# Swap by swap: a minibinder for UPF0301 protein ACJ67_05070

The target is UPF0301 protein ACJ67_05070, from Methylophilaceae.

Target sequence: MTEKLSLNTEETRLNLTGQILIAMPALEDPYFSKSVILICNHDQDGAMGMILNHPLQLNVGDLFEQLDMECHVPQQQERQVHFGGPVQVERGFVLHTPATEFNTTLDLSEGLAMTSSKDILEAAARDEAPQDMFIALGYTGWSAGQLEEEIQANTWLTLPLADDQQLHKLIFRLPNDDKLTWAMQQLGVDFATLSEVAGHA

Starting binder sequence: GKHSKKVREFLKGTGISFTKRFFRSEDGKGWIVEIFTFRVNGDEEELVDTEEKEFDTLEEMRKFVLAAILKAVKDHYN

In silico complex, binder last:
Amino acid sequence: MTEKLSLNTEETRLNLTGQILIAMPALEDPYFSKSVILICNHDQDGAMGMILNHPLQLNVGDLFEQLDMECHVPQQQERQVHFGGPVQVERGFVLHTPATEFNTTLDLSEGLAMTSSKDILEAAARDEAPQDMFIALGYTGWSAGQLEEEIQANTWLTLPLADDQQLHKLIFRLPNDDKLTWAMQQLGVDFATLSEVAGHA
Amino acid sequence: GKHSKKVREFLKGTGISFTKRFFRSEDGKGWIVEIFTFRVNGDEEELVDTEEKEFDTLEEMRKFVLAAILKAVKDHYN
Repeated sequence: MTEKLSLNTEETRLNLTGQILIAMPALEDPYFSKSVILICNHDQDGAMGMILNHPLQLNVGDLFEQLDMECHVPQQQERQVHFGGPVQVERGFVLHTPATEFNTTLDLSEGLAMTSSKDILEAAARDEAPQDMFIALGYTGWSAGQLEEEIQANTWLTLPLADDQQLHKLIFRLPNDDKLTWAMQQLGVDFATLSEVAGHA
Repeated sequence: GKHSKKVREFLKGTGISFTKRFFRSEDGKGWIVEIFTFRVNGDEEELVDTEEKEFDTLEEMRKFVLAAILKAVKDHYN
């Protein structure tokens, strides 16, 4: 089934799919303060994203225990689990490369996928999971028009990463505490500068 | 588009979701969590519980929230 060409106006709407949101300093919400978020989908009906830099105080080994999965691989047990957002916190959302198909997998971009079925955790317990995984509970949602309104209110900076290597570095390789600073550096700004500029306007 | 439909289908399902709000208590000495529990069935969402809990410390609040998340994970997958 190939995409059907349409002459309607949908293609002119703001579409932040694949871009990074960076929380502006004034955002004090405990979930989203200082967050870096990957937008996985953005259309006229809303948006879906994953917070990349807010770990939970648990490891994948804790999930194995909770789910009665036996694992004898310390490296897998020691993986951090992240807070992806407040929606469906009972579900795991695993970003991974390579984009190997599991029971419930969504391809996001070339070589990057997201899996929400527990078979990826079972694979990790057997040391058979994809090499790069980012494991989160829950996701972040915006209703129709909400993200656009928040952008207009200067709640977020947007960062388009055209290079898959930069995106994969942000998701899989950077320490959580470094993700915000790194993302700001790609824009050529820092947090102190943003607060200072807003105060002088 | 086709990507957006795949994302919506990927997110559909049965489950319990939380919406949580954190704020300082009115006297400024504690933390309050408001928890809204929804039953989700495809596109339908039903509010089934509302709970407010107060904690003296952020650490106590975080422990409660984490325990609630782990229980929800267990219930969802088992």

Nothing here was measured at the bench: every structure and every outcome is a computed prediction.

## 1. K74L/N78F

Problem: What does K74L/N78F do at the binder's C-terminal end?

Solution: This candidate scores far below the start, which remains the working design. Binder K74, in helix 2, rests against target Q66, whereas L74 has no lasting partner. The new F78 meets Q66 instead, and the whole binder shifts position. Either swap could be responsible.

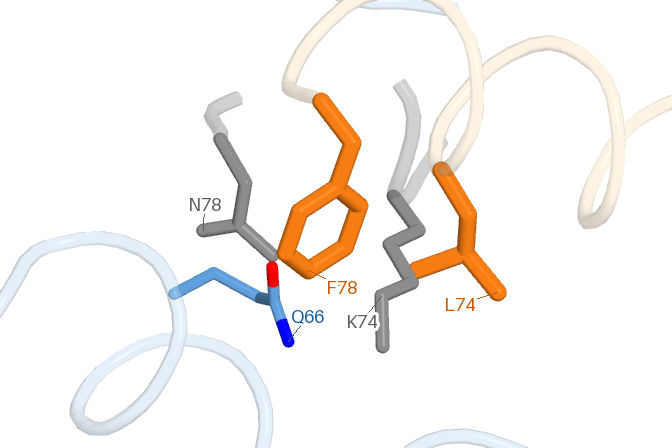
K74L/N78F near target Q66, with the old binder overlaid on the new pose, old side chains in gray, new ones in orange and target residues in blue. Each close-up shows one of several predicted models, with close polar atoms joined by dashes; a bond that most other predictions lack is treated as absent in the text.

## 2. F22I/L70H

Problem: How does the binder fare with F22I/L70H, in strand 1 and helix 2?

Solution: The pair is predicted to diminish binding. Binder I22 keeps the phenylalanine's contacts with target P30 and Y31. H70 still touches target L58 and adds a hydrogen bond to Q66, but binder L66 loses L58. A polar ring may suit this leucine surface poorly, though the swaps are not tested apart.

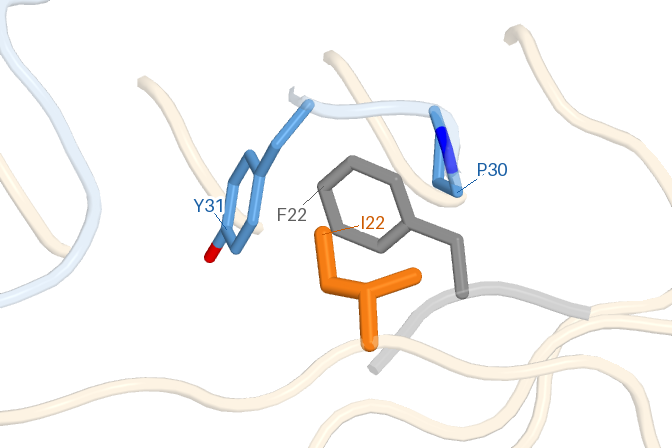
F22I beside target P30 and Y31.

## 3. H76R

Problem: What happens with H76R, late in the binder's helix 2?

Solution: The candidate is predicted to bind more weakly. Like histidine, arginine lies against target E90 and R91. It forms a salt bridge with E90 but also brings its positive charge close to R91, and that repulsion may outweigh the attraction.

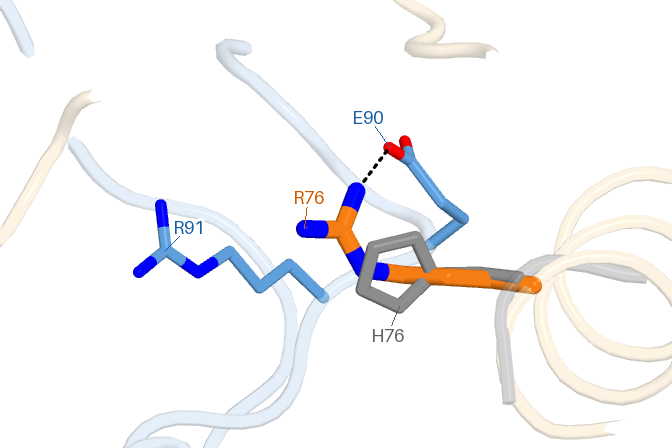
H76R with target E90 and R91.

## 4. V7I/Y77F

Problem: What comes of V7I/Y77F, one swap in each binder helix?

Solution: It scores below the working design. Binder I7 adds target C40 to its contacts with N41 and L106. Binder Y77 touches target L67, R91 and K118 and hydrogen bonds to the backbone of G92 and S116, while F77 retains only L67. The missing hydroxyl is a plausible cause, although I7 may contribute.

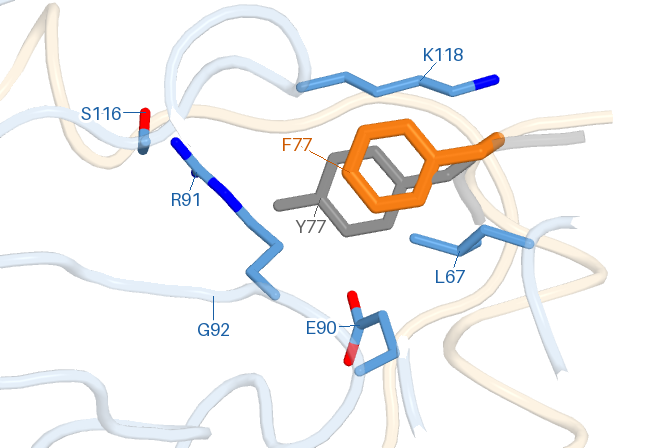
Y77F among target L67, R91, G92, S116 and K118.

## 5. F10K

Problem: How does F10K in helix 1 affect the binder?

Solution: Predicted binding is sharply diminished. Binder F10 nestles among target F93, T104, T105, L106, M114, T115 and S116, and its backbone hydrogen bonds to R91. Lysine holds no stable contact with the target, probably because a flexible, charged chain cannot replace a ring buried against nonpolar groups.

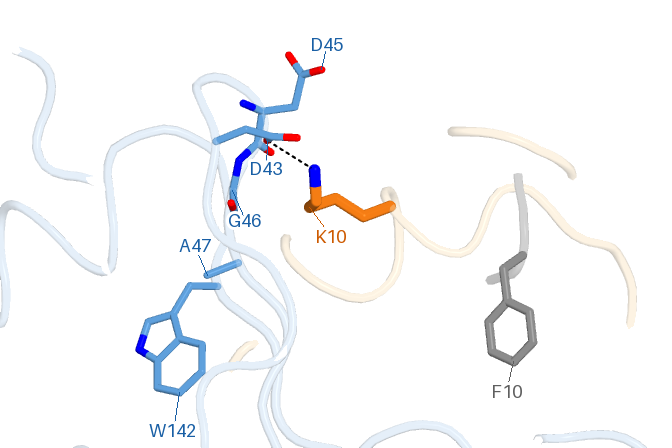
F10K with target D43, D45 and W142, the old binder overlaid on the new pose.

## 6. L11F/F18Y

Problem: What does L11F/F18Y do in the binder's helix 1 and strand 1?

Solution: It is predicted to boost binding, and this candidate becomes the working design. Binder F11 keeps the leucine's contacts with target M48, F93 and Y139 and also reaches C40 and M114, though its backbone bond to R91 goes. The larger ring appears to fill this hydrophobic pocket more fully.

Where binder F18 leaned on target V89, Y18 lies against E90 and makes backbone hydrogen bonds to Q88, V89 and E90, much like neighboring strands in a sheet. Neither swap can be credited alone.

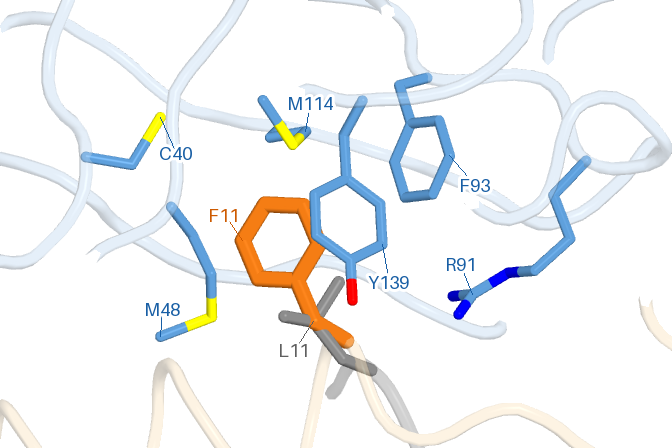
L11F among target C40, M48, F93, M114 and Y139.

## 7. S17N/Y77E

Problem: Where does S17N/Y77E, in strand 1 and helix 2, leave the binder?

Solution: It scores below the new working design. Binder N17 preserves the serine's hydrogen bond to target E90 and picks up Q88. E77, however, gives up the tyrosine's contacts with target L67, G92, S116 and K118. That looks like the greater cost, since glutamate lacks both the ring and the reach.

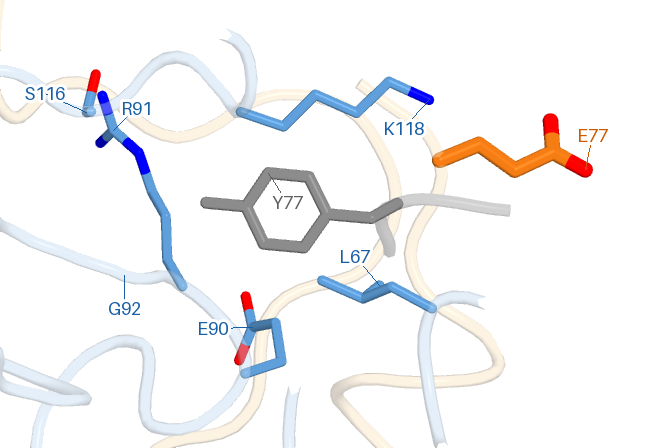
Y77E with target L67, G92, S116 and K118.

## 8. H3Y/V7I

Problem: What is the effect of H3Y/V7I, early in the binder's helix 1?

Solution: Weaker binding is predicted. Binder Y3 stays against target L108 and adds a hydrogen bond to its backbone. I7 keeps target N41 and L106 but loses C40. Because the same swap gains C40 in candidate 4, these contacts offer no clear explanation.

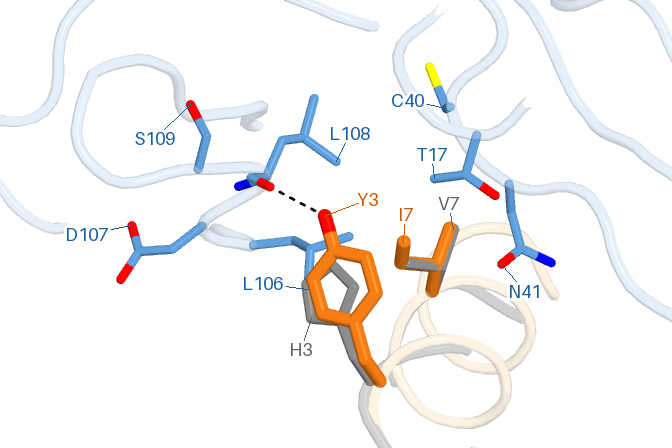
H3Y/V7I near target C40, N41, L106 and L108.

## 9. R8Q

Problem: How does the binder respond to R8Q in helix 1?

Solution: The swap is predicted to diminish binding. Both side chains touch target M48, but the arginine's salt bridge with target D43 becomes an ordinary hydrogen bond. With no other contact changing, the positive charge seems to be what matters.

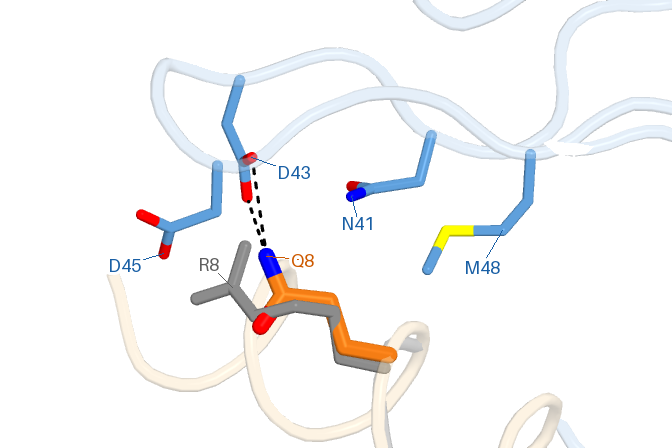
R8Q beside target D43, D45 and M48.

## 10. F10T/L66N

Problem: What follows from F10T/L66N, which alters both binder helices?

Solution: The candidate falls far below the working design. It cannot be placed reliably on the target, so its new contacts are unknown. The swaps remove the binder's F10 ring from the pocket around target F93 and its L66 side chain from target L56, Q57 and L58. Given F10K, losing the ring is the likelier cause.

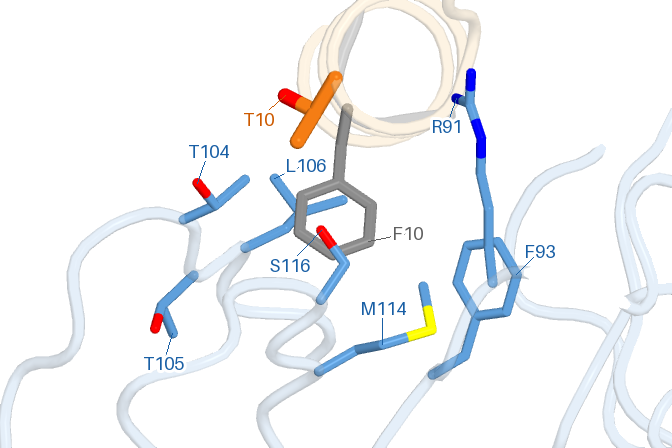
F10T with target F93, T104, L106 and M114.

## 11. Y18E/L66H

Problem: How does Y18E/L66H, in the binder's strand 1 and helix 2, compare?

Solution: It is predicted to bind more weakly. Binder E18 maintains the backbone bonds to target Q88, V89 and E90 but no longer nestles against E90, whose negative charge it now shares. H66 loses target L58 while hydrogen bonding to the backbone of Q57. Either change could account for the drop.

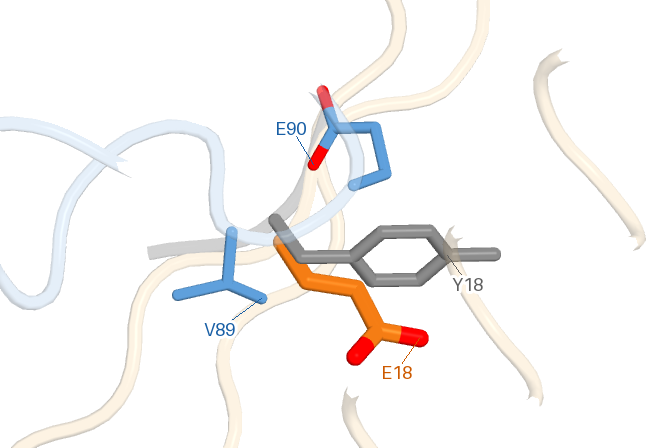
Y18E next to target V89 and E90.

## 12. S4Y/Y77Q

Problem: What does S4Y/Y77Q do, near opposite ends of the binder chain?

Solution: This pair is predicted to diminish binding greatly. Binder Y4 trades the serine's hydrogen bonds to target N41 and D43 for simple contact with D43. Q77 touches target L67 but loses the bonds to G92, S116 and K118. Loosening both helices at once may explain the size of the fall.

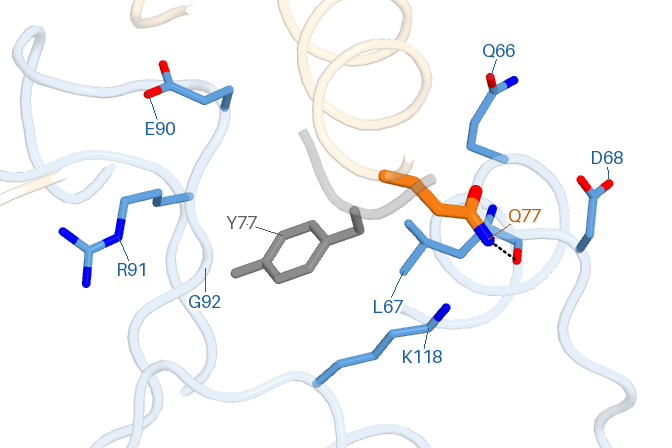
Y77Q among target L67, G92 and K118.

## 13. F22G/A72R

Problem: What happens with F22G/A72R, in the binder's strand 1 and helix 2?

Solution: The candidate scores about level with the working design and is not carried forward. Binder G22 loses the ring's contacts with target P30, Y31 and F83, but its backbone hydrogen bonds to Y31, and binder K20 settles against that residue too. R72 touches target E90, as alanine does. The gains may offset the losses.

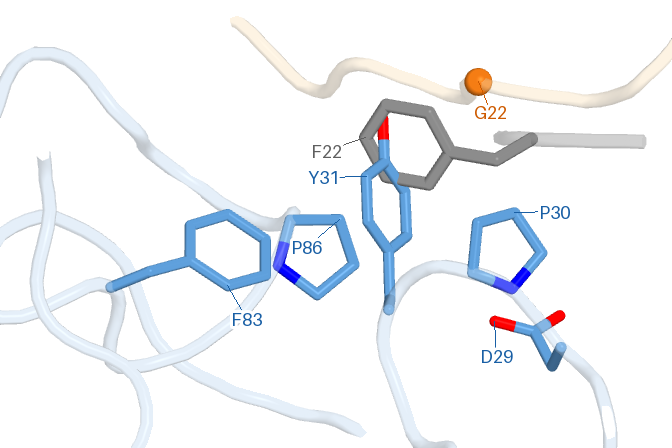
F22G near target P30, Y31 and F83.

## 14. L66S/A68F

Problem: How does the binder fare with L66S/A68F, both in helix 2?

Solution: It is predicted to bind more tightly and takes over as the working design. Binder S66 exchanges the leucine's packing against target L56, Q57 and L58 for a hydrogen bond to the Q57 backbone. Position 68 has no consistent target partner before or after. Elsewhere, binder R8 gains a hydrogen bond to the backbone of target G46, and the binder's K20 backbone bonds to target Y31.

H66 also bonds to target Q57 in candidate 11, so that bond does not guarantee a gain, and the credit stays with the pair.

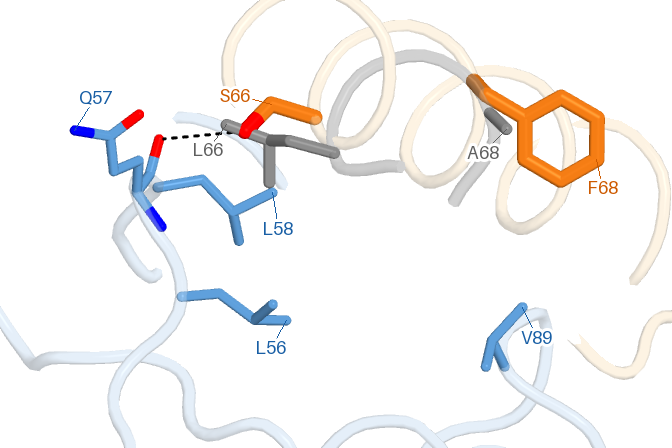
L66S/A68F with target L56, Q57, L58 and V89.

## 15. F10W

Problem: What comes of F10W in the binder's helix 1?

Solution: Tryptophan scores below phenylalanine. It occupies the same pocket and keeps the backbone bond to target R91, but loses target T105, while binder K12 loses its own backbone bond to R91. The penalty is milder than for lysine, suggesting that the pocket accepts aromatic rings but fits the smaller one better.

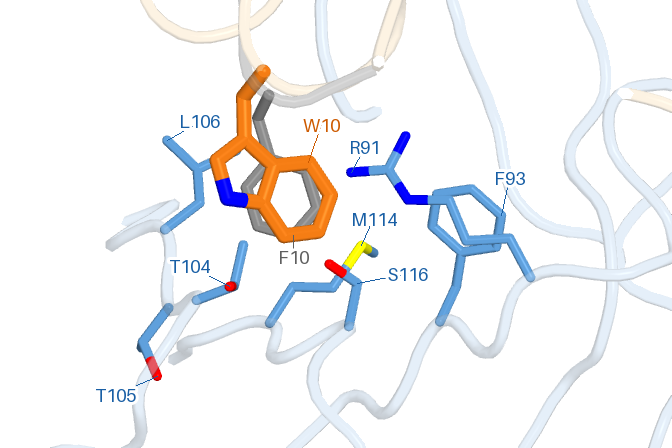
F10W among target R91, F93, T105, L106 and M114.

## 16. F68D

Problem: What is the effect of F68D in the binder's helix 2?

Solution: The candidate scores above the working design and replaces it. Neither side chain steadily touches the target, so direct contacts do not explain the result. Aspartate may simply suit a position outside the interface better than a greasy ring does. Elsewhere, binder F22, W31 and E59 gain contacts with target F83, P30 and Q57, respectively, while the bonds to target G46 and Y31 from candidate 14 disappear.

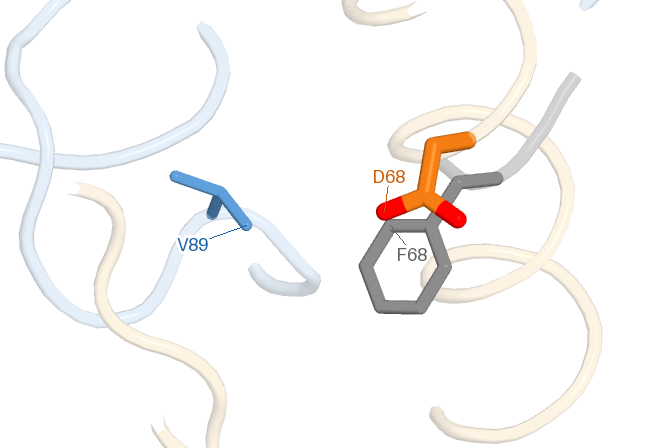
F68D with target V89.

## 17. W31T/V65M

Problem: Where does W31T/V65M, in strand 2 and helix 2, leave the binder?

Solution: Binding is predicted to weaken. Binder T31 still meets target P30, and M65 makes fuller contact with target Y31, which valine only grazes. These contacts do not account for the decline, although threonine offers much less surface than tryptophan.

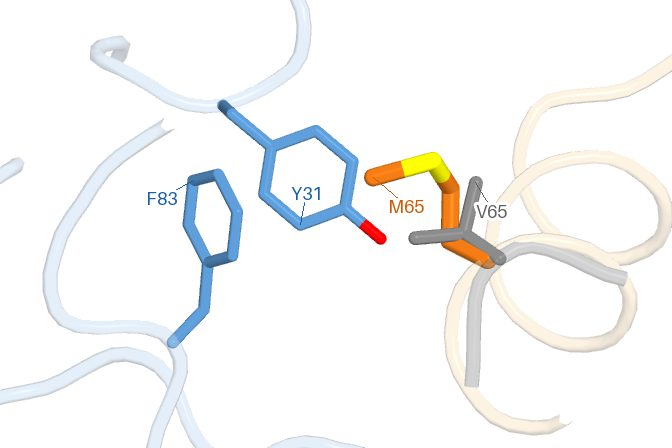
V65M beside target Y31 and F83.

## 18. S4N

Problem: How does S4N in helix 1 affect the binder?

Solution: Predicted binding is essentially unchanged, and the working design keeps serine. Asparagine preserves the hydrogen bond to target N41 and adds some packing against it. Either small polar side chain appears adequate here.

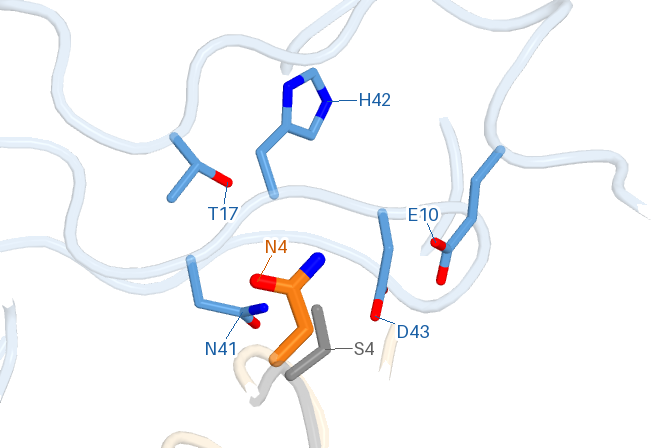
S4N near target N41 and D43.

## The resulting design

The best design overall is candidate 16, which carries L11F/F18Y/L66S/A68D relative to the start. It scores far above the starting binder, and its interface is predicted with confidence.

Final binder sequence: GKHSKKVREFFKGTGISYTKRFFRSEDGKGWIVEIFTFRVNGDEEELVDTEEKEFDTLEEMRKFVSADILKAVKDHYN

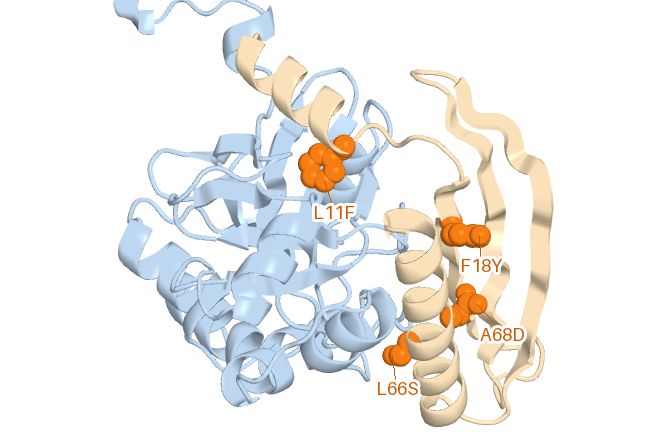
The whole final complex, with the target in pale blue, the binder in pale orange and side chains that differ from the start as orange spheres.

## What this target wants from a binder

On binder helix 1, the predictions favor neighboring phenylalanines at 10 and 11, set into the hydrophobic surface around target F93 and M114. The evidence is firmest at 10, where tryptophan scores lower and lysine far lower. Position 8 prefers arginine to glutamine opposite target D43, and position 4 suits a small hydrogen bonding partner for target N41.

Along binder strand 1, the favored design pairs its backbone with target P86, Q88 and V89 and lays Y18 against target E90. Binder position 22 seems more forgiving.

On binder helix 2, the predictions favor tyrosine at 77, whose hydroxyl reaches the backbone of target G92 and S116. Every candidate replacing it scores lower, though each carries a second swap. Nonpolar I69, L70 and V73 cover a leucine-rich target surface, while position 66 can be serine and position 68 does better as aspartate than as phenylalanine.

The predictions argue against removing the ring at binder position 10, dropping the hydroxyl at 77, neutralizing position 8 or placing arginine at 76 beside target R91.